# Mutating a minibinder against a bacterial HPt domain

A lone tryptophan, on a loop near the end of the target's chain, marks an otherwise helical site of hydrophobic side chains, glutamates and small polar residues. The target is an HPt domain-containing protein from an Alphaproteobacteria bacterium, and the binder is an 87-residue minibinder. All structures and outcomes here were predicted by computer, not measured.

Target sequence: MAAESEALQLIADEFVNSLPERMTAIEMAFDTLAKAPSEADLLNDFYHKVHNLAGSSGTFGFSQFSEIARKILNFLEPSIKGLSPLTDDVIRIVDPVLQELILESRAPVQLEGWL

Starting binder: SDEDIDEELKEDLKSYLRILKRLAKKGPGGDLLKALRILKKVVRRLKSDEEDDDFLEIMQSHLDKMERLFEKNPGAEKKFEKIIEEQ

In silico complex, binder last:
């Protein structure tokens, strides 16, 4: 099934090509949320964007990239579930993890044999 | 129709056309329509495993539009390549 395996890798390559635009949108959503952390719509928007990224990247074998994204999700989970308000302390913790995510997005490492 | 192809769609189609050319190069005769059908099959399989993936959903939509364009307009793949490359 060489043709289908090639198609899978080409789709994964296209996912990587989409990352600069996706990371820009995520960074803007984070910056907007950081200025208004009590706004549930902004929290949900940022969370959804990161969640979608974590899923897609894991599917295509970018496990480290996906794990960094999931760290962000884990810090947001109490607020997403309504258990606690989103605090500036959480935003300060997420910020460097987001910078790590942005850096990894420029050349994400794909697991060998991920197909 | 042709007027429904916006600038965002044109940019996405450049990427997919490059993918299609690579797939077609490995197949018999370099057939872009065959390559498109292979790509659509793989995307459908990935989507069935990942219920809510925006990237795959958008990709499927664009591949469906490309197939309709190629089927409605014999020779369109060659003209389409020219239009995309002139960007």
């Amino acid at each position: 099934m060489a043709a289908e395996s090639e198609a899978l890798q080409l789709i994964a390559d296209e996912f990587v090509n989409s990352l600069p635009e996706r990371m820009t949108a995520i960074e803007m959503a984070f910056d907007t949320l950081a200025k208004a952390p009590s706004e549930a719509d902004l929290l949900n928007d940022f969370y959804h964007k990161v969640h979608n990224l974590a899923g897609s990247s894991g599917t295509f074998g970018f496990s480290q990239f996906s794990e960094i994204a999931r760290k962000i999700l884990n810090f947001l989970e109490p607020s997403i579930k309504g258990l606690s308000p989103l605090t500036d302390d959480v935003i300060r913790i997420v910020d460097p993890v987001l910078q790590e995510l942005i850096l990894e997005s420029r050349a994400p490492v794909q697991l060998e044999g991920w197909l | 129709s042709d007027e429904d192809i916006d600038e965002e769609l044109k940019e996405d189609l450049k990427s997919y056309l490059r993918i299609l050319k690579r797939l077609a190069k490995k197949g018999p005769g370099g057939d872009l329509l065959k390559a498109l059908r292979i790509l659509k099959k793989v995307v459908r399989r990935l989507k069935s495993d990942e219920e809510d993936d925006d990237f795959l959903e958008i990709m499927q939509s664009h591949l469906d539009k490309m197939e309709r364009l190629f089927e409605k307009n014999p020779g369109a793949e060659k003209k389409f390549e020219k239009i995309i490359e002139e960007q």

Each mutant was built on, and compared with, the best design so far, called the baseline. Mutations were always made in the binder.

## 1. Isoleucine 19 to valine

Ile19, in the binder's first helix, lay against target Leu10 and Glu14. Shortening it was predicted to weaken binding. The model could not place the mutant reliably, so perhaps the extra carbon was needed to reach the target's helix.

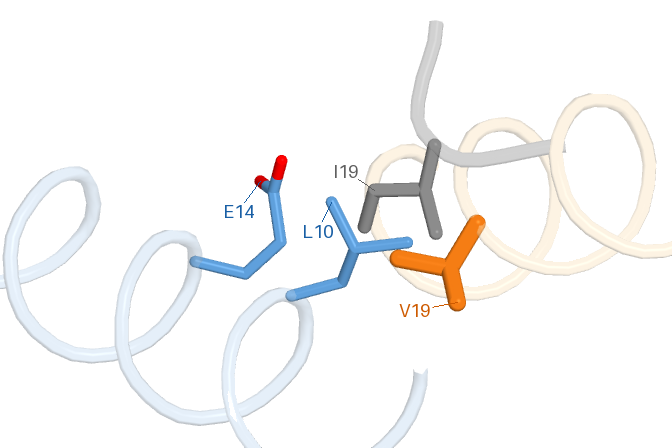
Isoleucine 19 to valine beside target Leu10 and Glu14, with the old side chain gray, the new one orange and target residues blue. The close-ups each come from a single predicted structure, whose polar contacts are dashed; the text follows the consensus of the predictions, so the two can differ.

## 2. Glycine 27 to histidine, leucine 46 to phenylalanine

Gly27, in a loop, had no lasting contact, while Leu46, in the second helix, touched target Leu8, Ile11 and Phe60. The mutant ranked better and became the baseline, carrying both mutations forward.

His27 reached target Ala3, Phe46 kept only Leu8, and binder Leu56 now met target Phe60. The larger side chains may have improved the packing, but neither was tested alone.

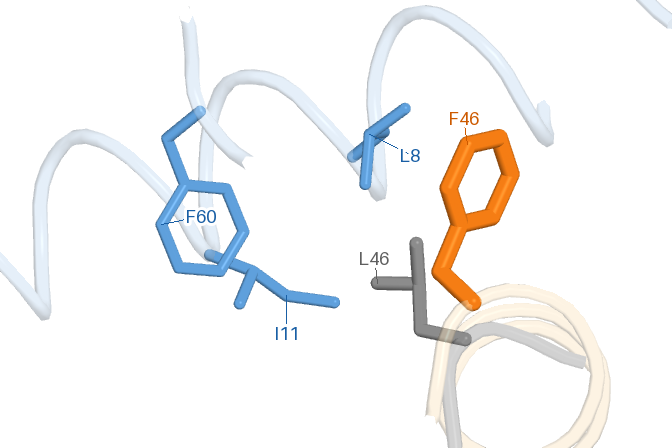
Leucine 46 to phenylalanine with target Leu8, Ile11 and Phe60.

## 3. Leucine 23 to tyrosine, lysine 41 to alanine

Leu23, in the first helix, rested on target Ala7 and Leu10, and Lys41, in the second, formed a salt bridge with target Glu4. By the model, this mutant was far less likely to bind. No dependable complex emerged. Crowding by the tyrosine, loss of the charge pair, or both could have been responsible.

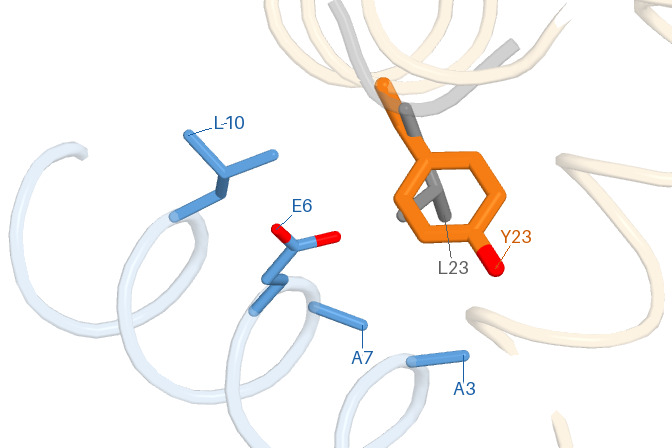
Leucine 23 to tyrosine near target Ala7 and Leu10.

## 4. Phenylalanine 55 to methionine

Phe55, in the third helix, contacted target Glu14, Phe15 and Phe60. Methionine was computed to be highly unfavorable, and the binder's placement became uncertain. Although also hydrophobic, a flexible chain probably could not replace a flat, rigid ring beside the target's two phenylalanines.

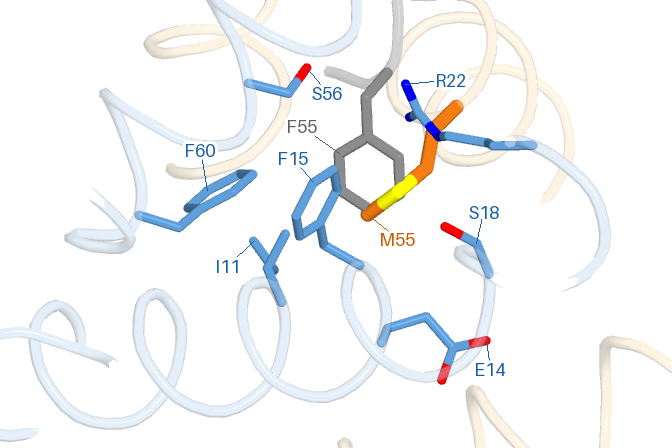
Phenylalanine 55 to methionine among target Glu14, Phe15 and Phe60.

## 5. Leucine 39 to valine, aspartate 53 to serine

Leu39, in the second helix, touched target Ile11, and Asp53, in the following loop, hydrogen-bonded to target Ser56. The pair was predicted to be harmful. Without a trustworthy model of the complex, the cause stayed open, though either shorter side chain might have fallen short of its partner.

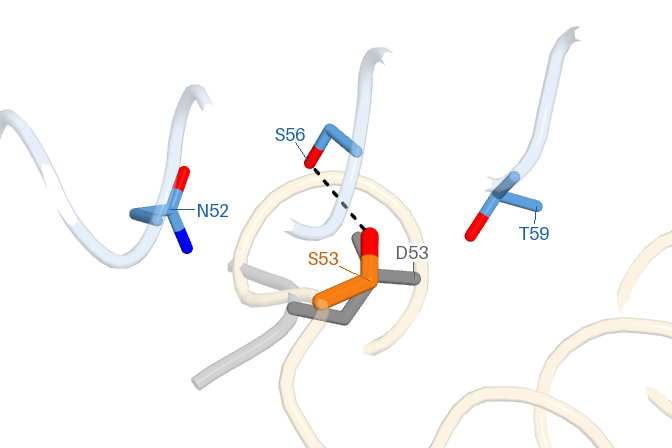
Aspartate 53 to serine near target Asn52, Ser56 and Thr59.

## 6. Isoleucine 38 to phenylalanine, glutamate 50 to aspartate

Ile38, in the second helix, met target Ala3, whereas the loop residue Glu50 had no regular partner. Together the mutations were predicted to strengthen binding, and both entered the baseline.

Phe38 covered target Ala3 and Glu4, while Asp50 stayed clear of the target. Binder Arg18 gained a salt bridge to target Glu14, and Phe46 reached target Thr59 and Phe60. Binder His27 lost its contact with Ala3, and Lys41 its bridge to Glu4. The broader ring is a plausible contributor, but the loop change could also have mattered.

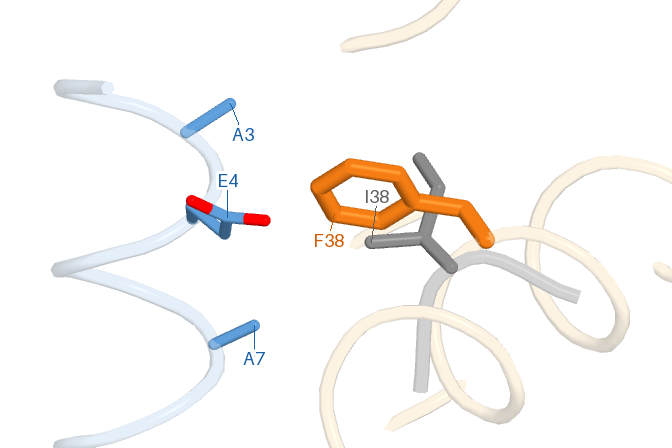
Isoleucine 38 to phenylalanine over target Ala3, Glu4 and Ala7.

## 7. Aspartate 52 to tyrosine, leucine 56 to lysine

The loop residue Asp52 hydrogen-bonded to target His51, and Leu56, in the third helix, leaned on target Phe60. This mutant ranked far worse.

Neither replacement held a contact. Binder Phe46 gained target Ile11 but left Trp114, and binder Asp54 parted from target Arg22 and Asn52. Removing a polar anchor while putting a charge beside an aromatic ring may have unsettled this whole region.

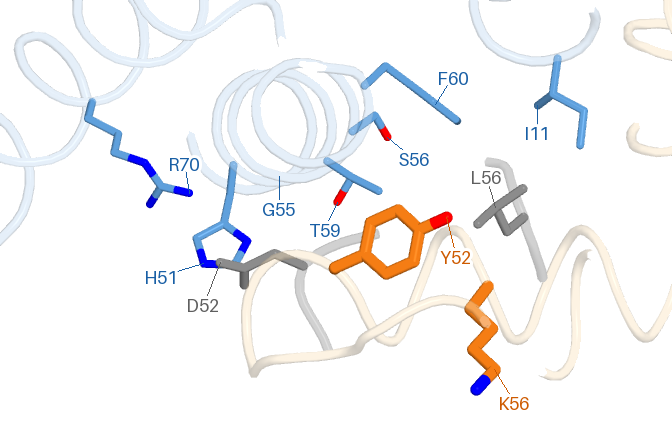
Aspartate 52 to tyrosine and leucine 56 to lysine, with target His51, Phe60 and Arg70.

## 8. Leucine 23 to glutamate, leucine 39 to methionine

In the baseline, Leu23 touched target Ala7, and Leu39 touched target Ile11. The combination was computed to be unfavorable.

Glu23 only grazed Ala7, Met39 reached both Ala7 and Ile11, and binder Ile19 lost target Leu10. A carboxylate probably suited this nonpolar patch poorly, though the methionine could have shared the blame.

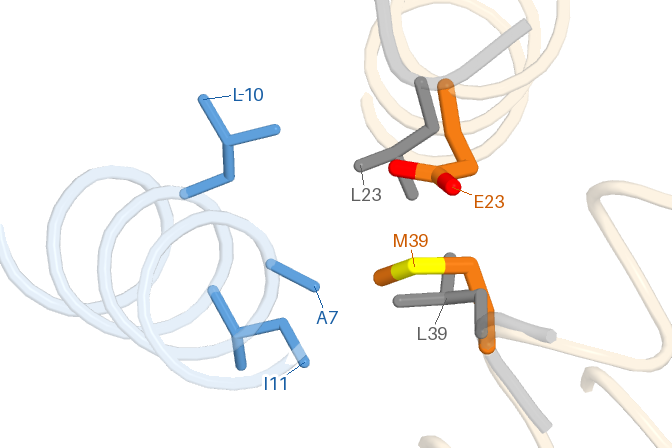
Leucine 39 to methionine and leucine 23 to glutamate, facing target Ala7, Leu10 and Ile11.

## 9. Leucine 56 to threonine

Leu56 sat against target Phe60. With threonine there, the design was less likely to bind, by the model.

Thr56 still touched Phe60, and the backbone of binder Phe55 even gained a hydrogen bond to target Ser56. The smaller, more polar side chain presumably covered the ring less well. Keeping a contact did not guarantee keeping its value.

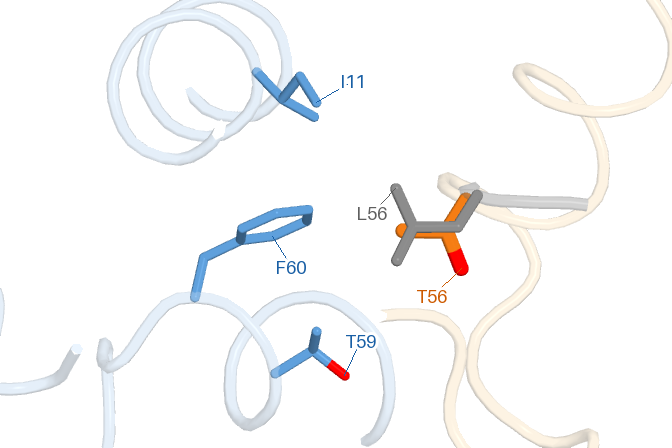
Leucine 56 to threonine with target Ile11, Thr59 and Phe60.

## 10. Serine 15 to alanine, valine 42 to serine

Ser15, in the first helix, hydrogen-bonded to target Glu14, and Val42, in the second, nestled among target Glu4, Ala7 and Leu8. The changes were predicted to weaken binding.

Ala15 touched Glu14 without the hydrogen bond, Ser42 retained only Glu4, and binder Asp54 lost its salt bridge to target Arg22. Reduced hydrophobic packing at position 42 was a likely cost, although this pair could not isolate it.

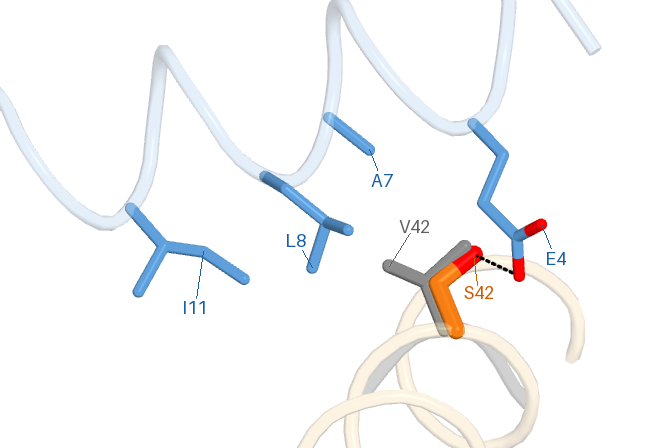
Valine 42 to serine among target Glu4, Ala7, Leu8 and Ile11.

## 11. Aspartate 53 to asparagine, leucine 56 to glycine

Asp53 hydrogen-bonded to target Ser56 and Thr59, while Leu56 covered target Phe60. The mutations were predicted to be very harmful, and the model found no convincing arrangement. Glycine removes the side chain and tends to loosen helices, while neutral asparagine may have accepted the target's hydroxyl hydrogen bonds less well.

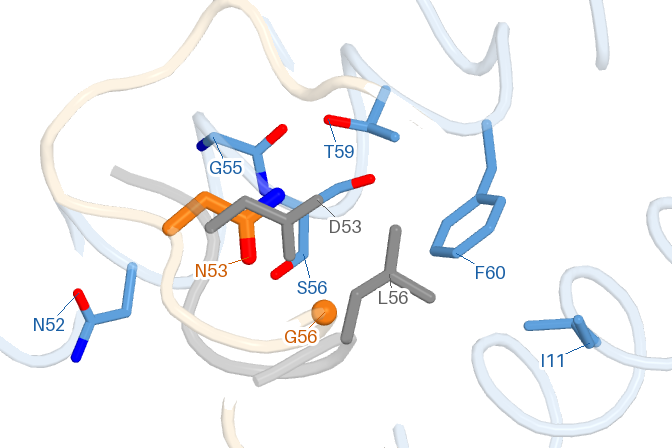
Aspartate 53 to asparagine and leucine 56 to glycine, laid onto the earlier design's pose near target Ser56, Thr59 and Phe60.

## 12. Serine 15 to glycine

Ser15 both touched target Glu14 and hydrogen-bonded to it. Glycine was computed to be favorable, and this mutant became the baseline.

Gly15 hardly met Glu14, and no new interaction appeared, so the contacts did not explain the gain. The serine's hydrogen bond was evidently dispensable in the model.

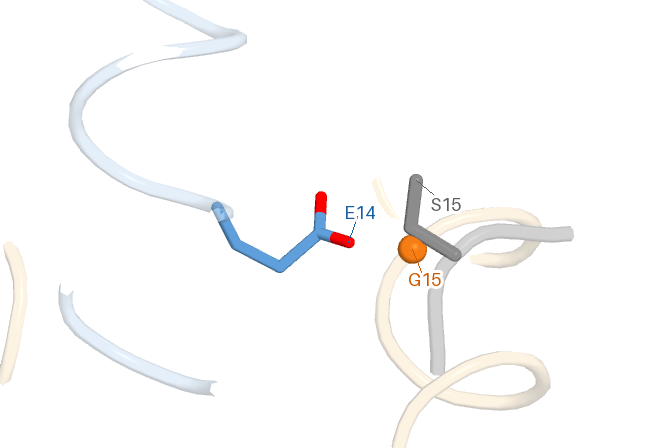
Serine 15 to glycine next to target Glu14.

## 13. Leucine 39 to valine, arginine 45 to lysine

Leu39 contacted target Ile11, and Arg45, further along the second helix, formed a salt bridge with target Glu4. The mutant ranked worse.

Lys45 preserved the bridge, but Val39 scarcely reached Ile11, and binder Phe55 lost its own contact with that residue. This pointed toward thinner packing around Ile11 as the cause.

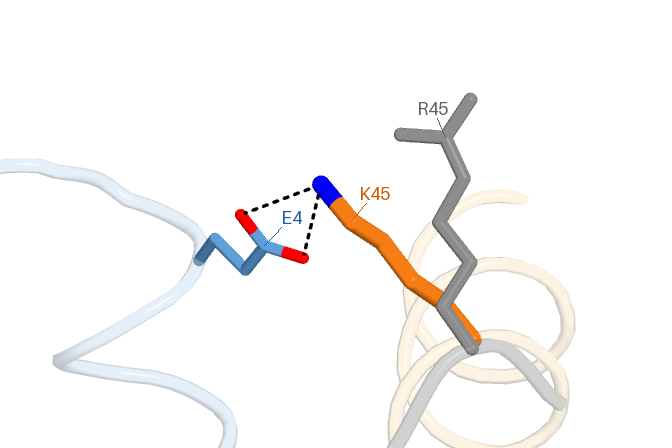
Arginine 45 to lysine opposite target Glu4.

## 14. Leucine 39 to alanine, phenylalanine 55 to valine

Both old residues touched target Ile11, and Phe55 also met target Glu14, Phe15 and Phe60, with a backbone hydrogen bond to Ser56. Shrinking both was predicted to weaken binding severely. The complex could not be modelled with confidence, plausibly because too much of its hydrophobic center was gone.

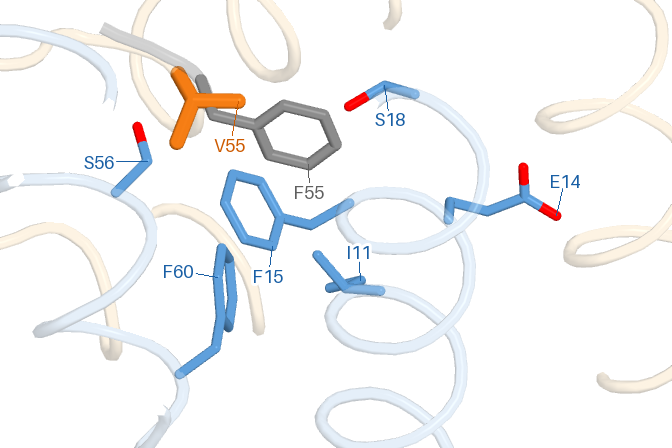
Phenylalanine 55 to valine, laid onto the earlier design's pose near target Ile11, Phe15 and Phe60.

## 15. Valine 42 to alanine

Val42 fitted between target Glu4, Ala7 and Leu8. The model judged the alanine mutant much less likely to bind.

Ala42 merely brushed Ala7 and Leu8. Alanine is comfortable in helices, so the missing methyl groups were the likelier problem, consistent with the lost packing seen with serine in mutant 10.

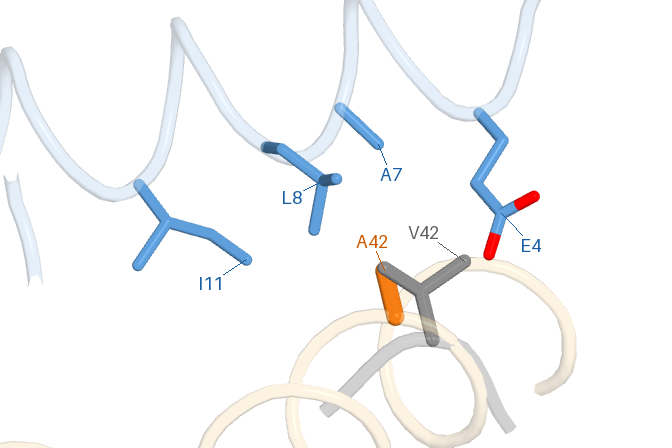
Valine 42 to alanine with target Glu4, Ala7 and Leu8.

## 16. Arginine 45 to lysine

Arg45, the salt-bridge partner of target Glu4, was now changed alone. Lysine was predicted to be harmless but no improvement, so the baseline kept arginine.

The bridge survived, and binder Arg22 gained another with target Glu6. Either positive side chain appeared adequate, which further implicated Val39 in mutant 13.

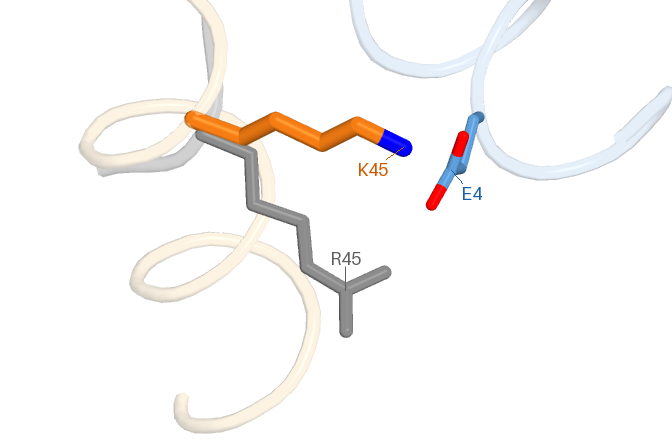
Arginine 45 to lysine beside target Glu4.

## 17. Leucine 56 to glutamine

Leu56 still rested on target Phe60. Glutamine ranked far worse and left the binding geometry unresolved. It is roughly leucine's size, so its polar amide was the probable difficulty. Together with the threonine result, this suggested that Phe60 needed a nonpolar partner.

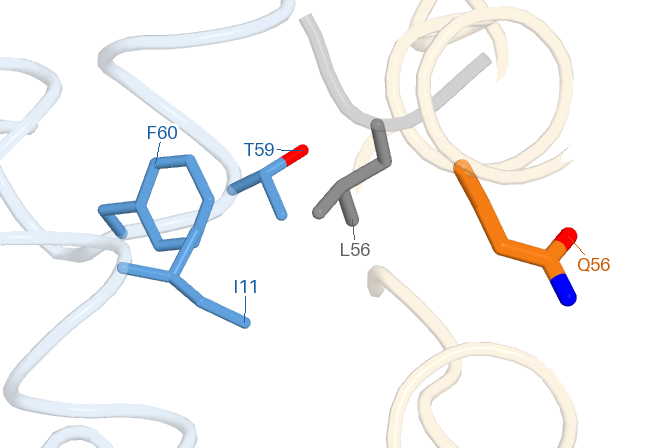
Leucine 56 to glutamine near target Ile11, Thr59 and Phe60.

## 18. Lysine 65 to arginine

Lys65, in the third helix, made no persistent contact with the target. The swap was computed to be neutral and was not kept. Arg65 found no partner either, as might be expected when charge is conserved away from the interface.

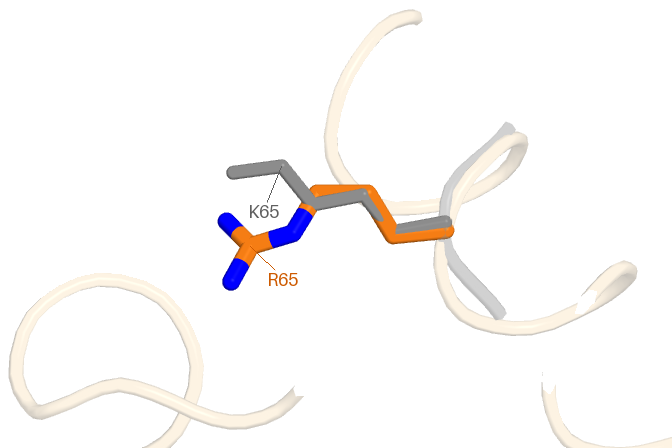
Lysine 65 to arginine, with no target residue close enough to draw.

## 19. Leucine 39 to valine, glycine 75 to lysine

Leu39 lay on target Ile11, while Gly75 sat in a loop without a stable target contact. This pair was predicted to be harmful.

Lys75 stayed off the target. As in mutant 13, Val39 barely reached Ile11, and binder Phe55 lost that contact too. The repetition suggested that valine was too short, although an effect of the lysine on the fold could not be excluded.

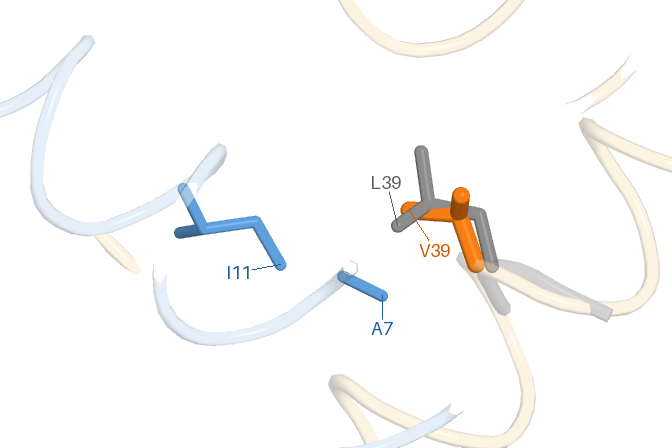
Leucine 39 to valine near target Ala7 and Ile11.

## The resulting design

Mutant 12 was the best overall, ranking far better than the start, with a confidently predicted interface. It carried serine 15 to glycine, glycine 27 to histidine, isoleucine 38 to phenylalanine, leucine 46 to phenylalanine and glutamate 50 to aspartate.

Final binder: SDEDIDEELKEDLKGYLRILKRLAKKHPGGDLLKALRFLKKVVRRFKSDDEDDDFLEIMQSHLDKMERLFEKNPGAEKKFEKIIEEQ

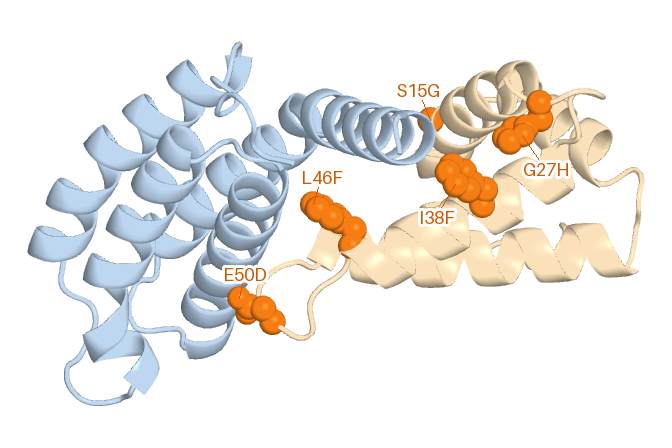
The final complex, with the target pale blue, the binder pale orange and side chains that differ from the start as orange spheres.

## What this target wants from a binder

Above all, the predictions favored close hydrophobic packing. Single mutations supported binder Ile19 against target Leu10 and Ile11, Val42 against Ala7 and Leu8, an aromatic Phe55 beside Phe15 and Phe60, and a nonpolar Leu56 on Phe60. Paired mutations also supported leucines at binder positions 23 and 39. Phe38, over target Ala3 and Glu4, and Phe46, reaching Leu8, Thr59, Phe60 and Trp114, each arrived in a favorable pair.

Around this core, the models placed binder Arg18, Lys26 and Arg45 opposite target Glu14, Glu6 and Glu4, and lysine served equally at position 45. Binder Asp52 engaged target His51 and Arg70, Asp53 engaged Ser56 and Thr59, and Asp54 engaged Asn52, though none of these aspartates was tested alone. At binder position 15, glycine was preferred to serine.

The predictions argued against shortening the core side chains, making them polar or charged, or giving up the ring at position 55.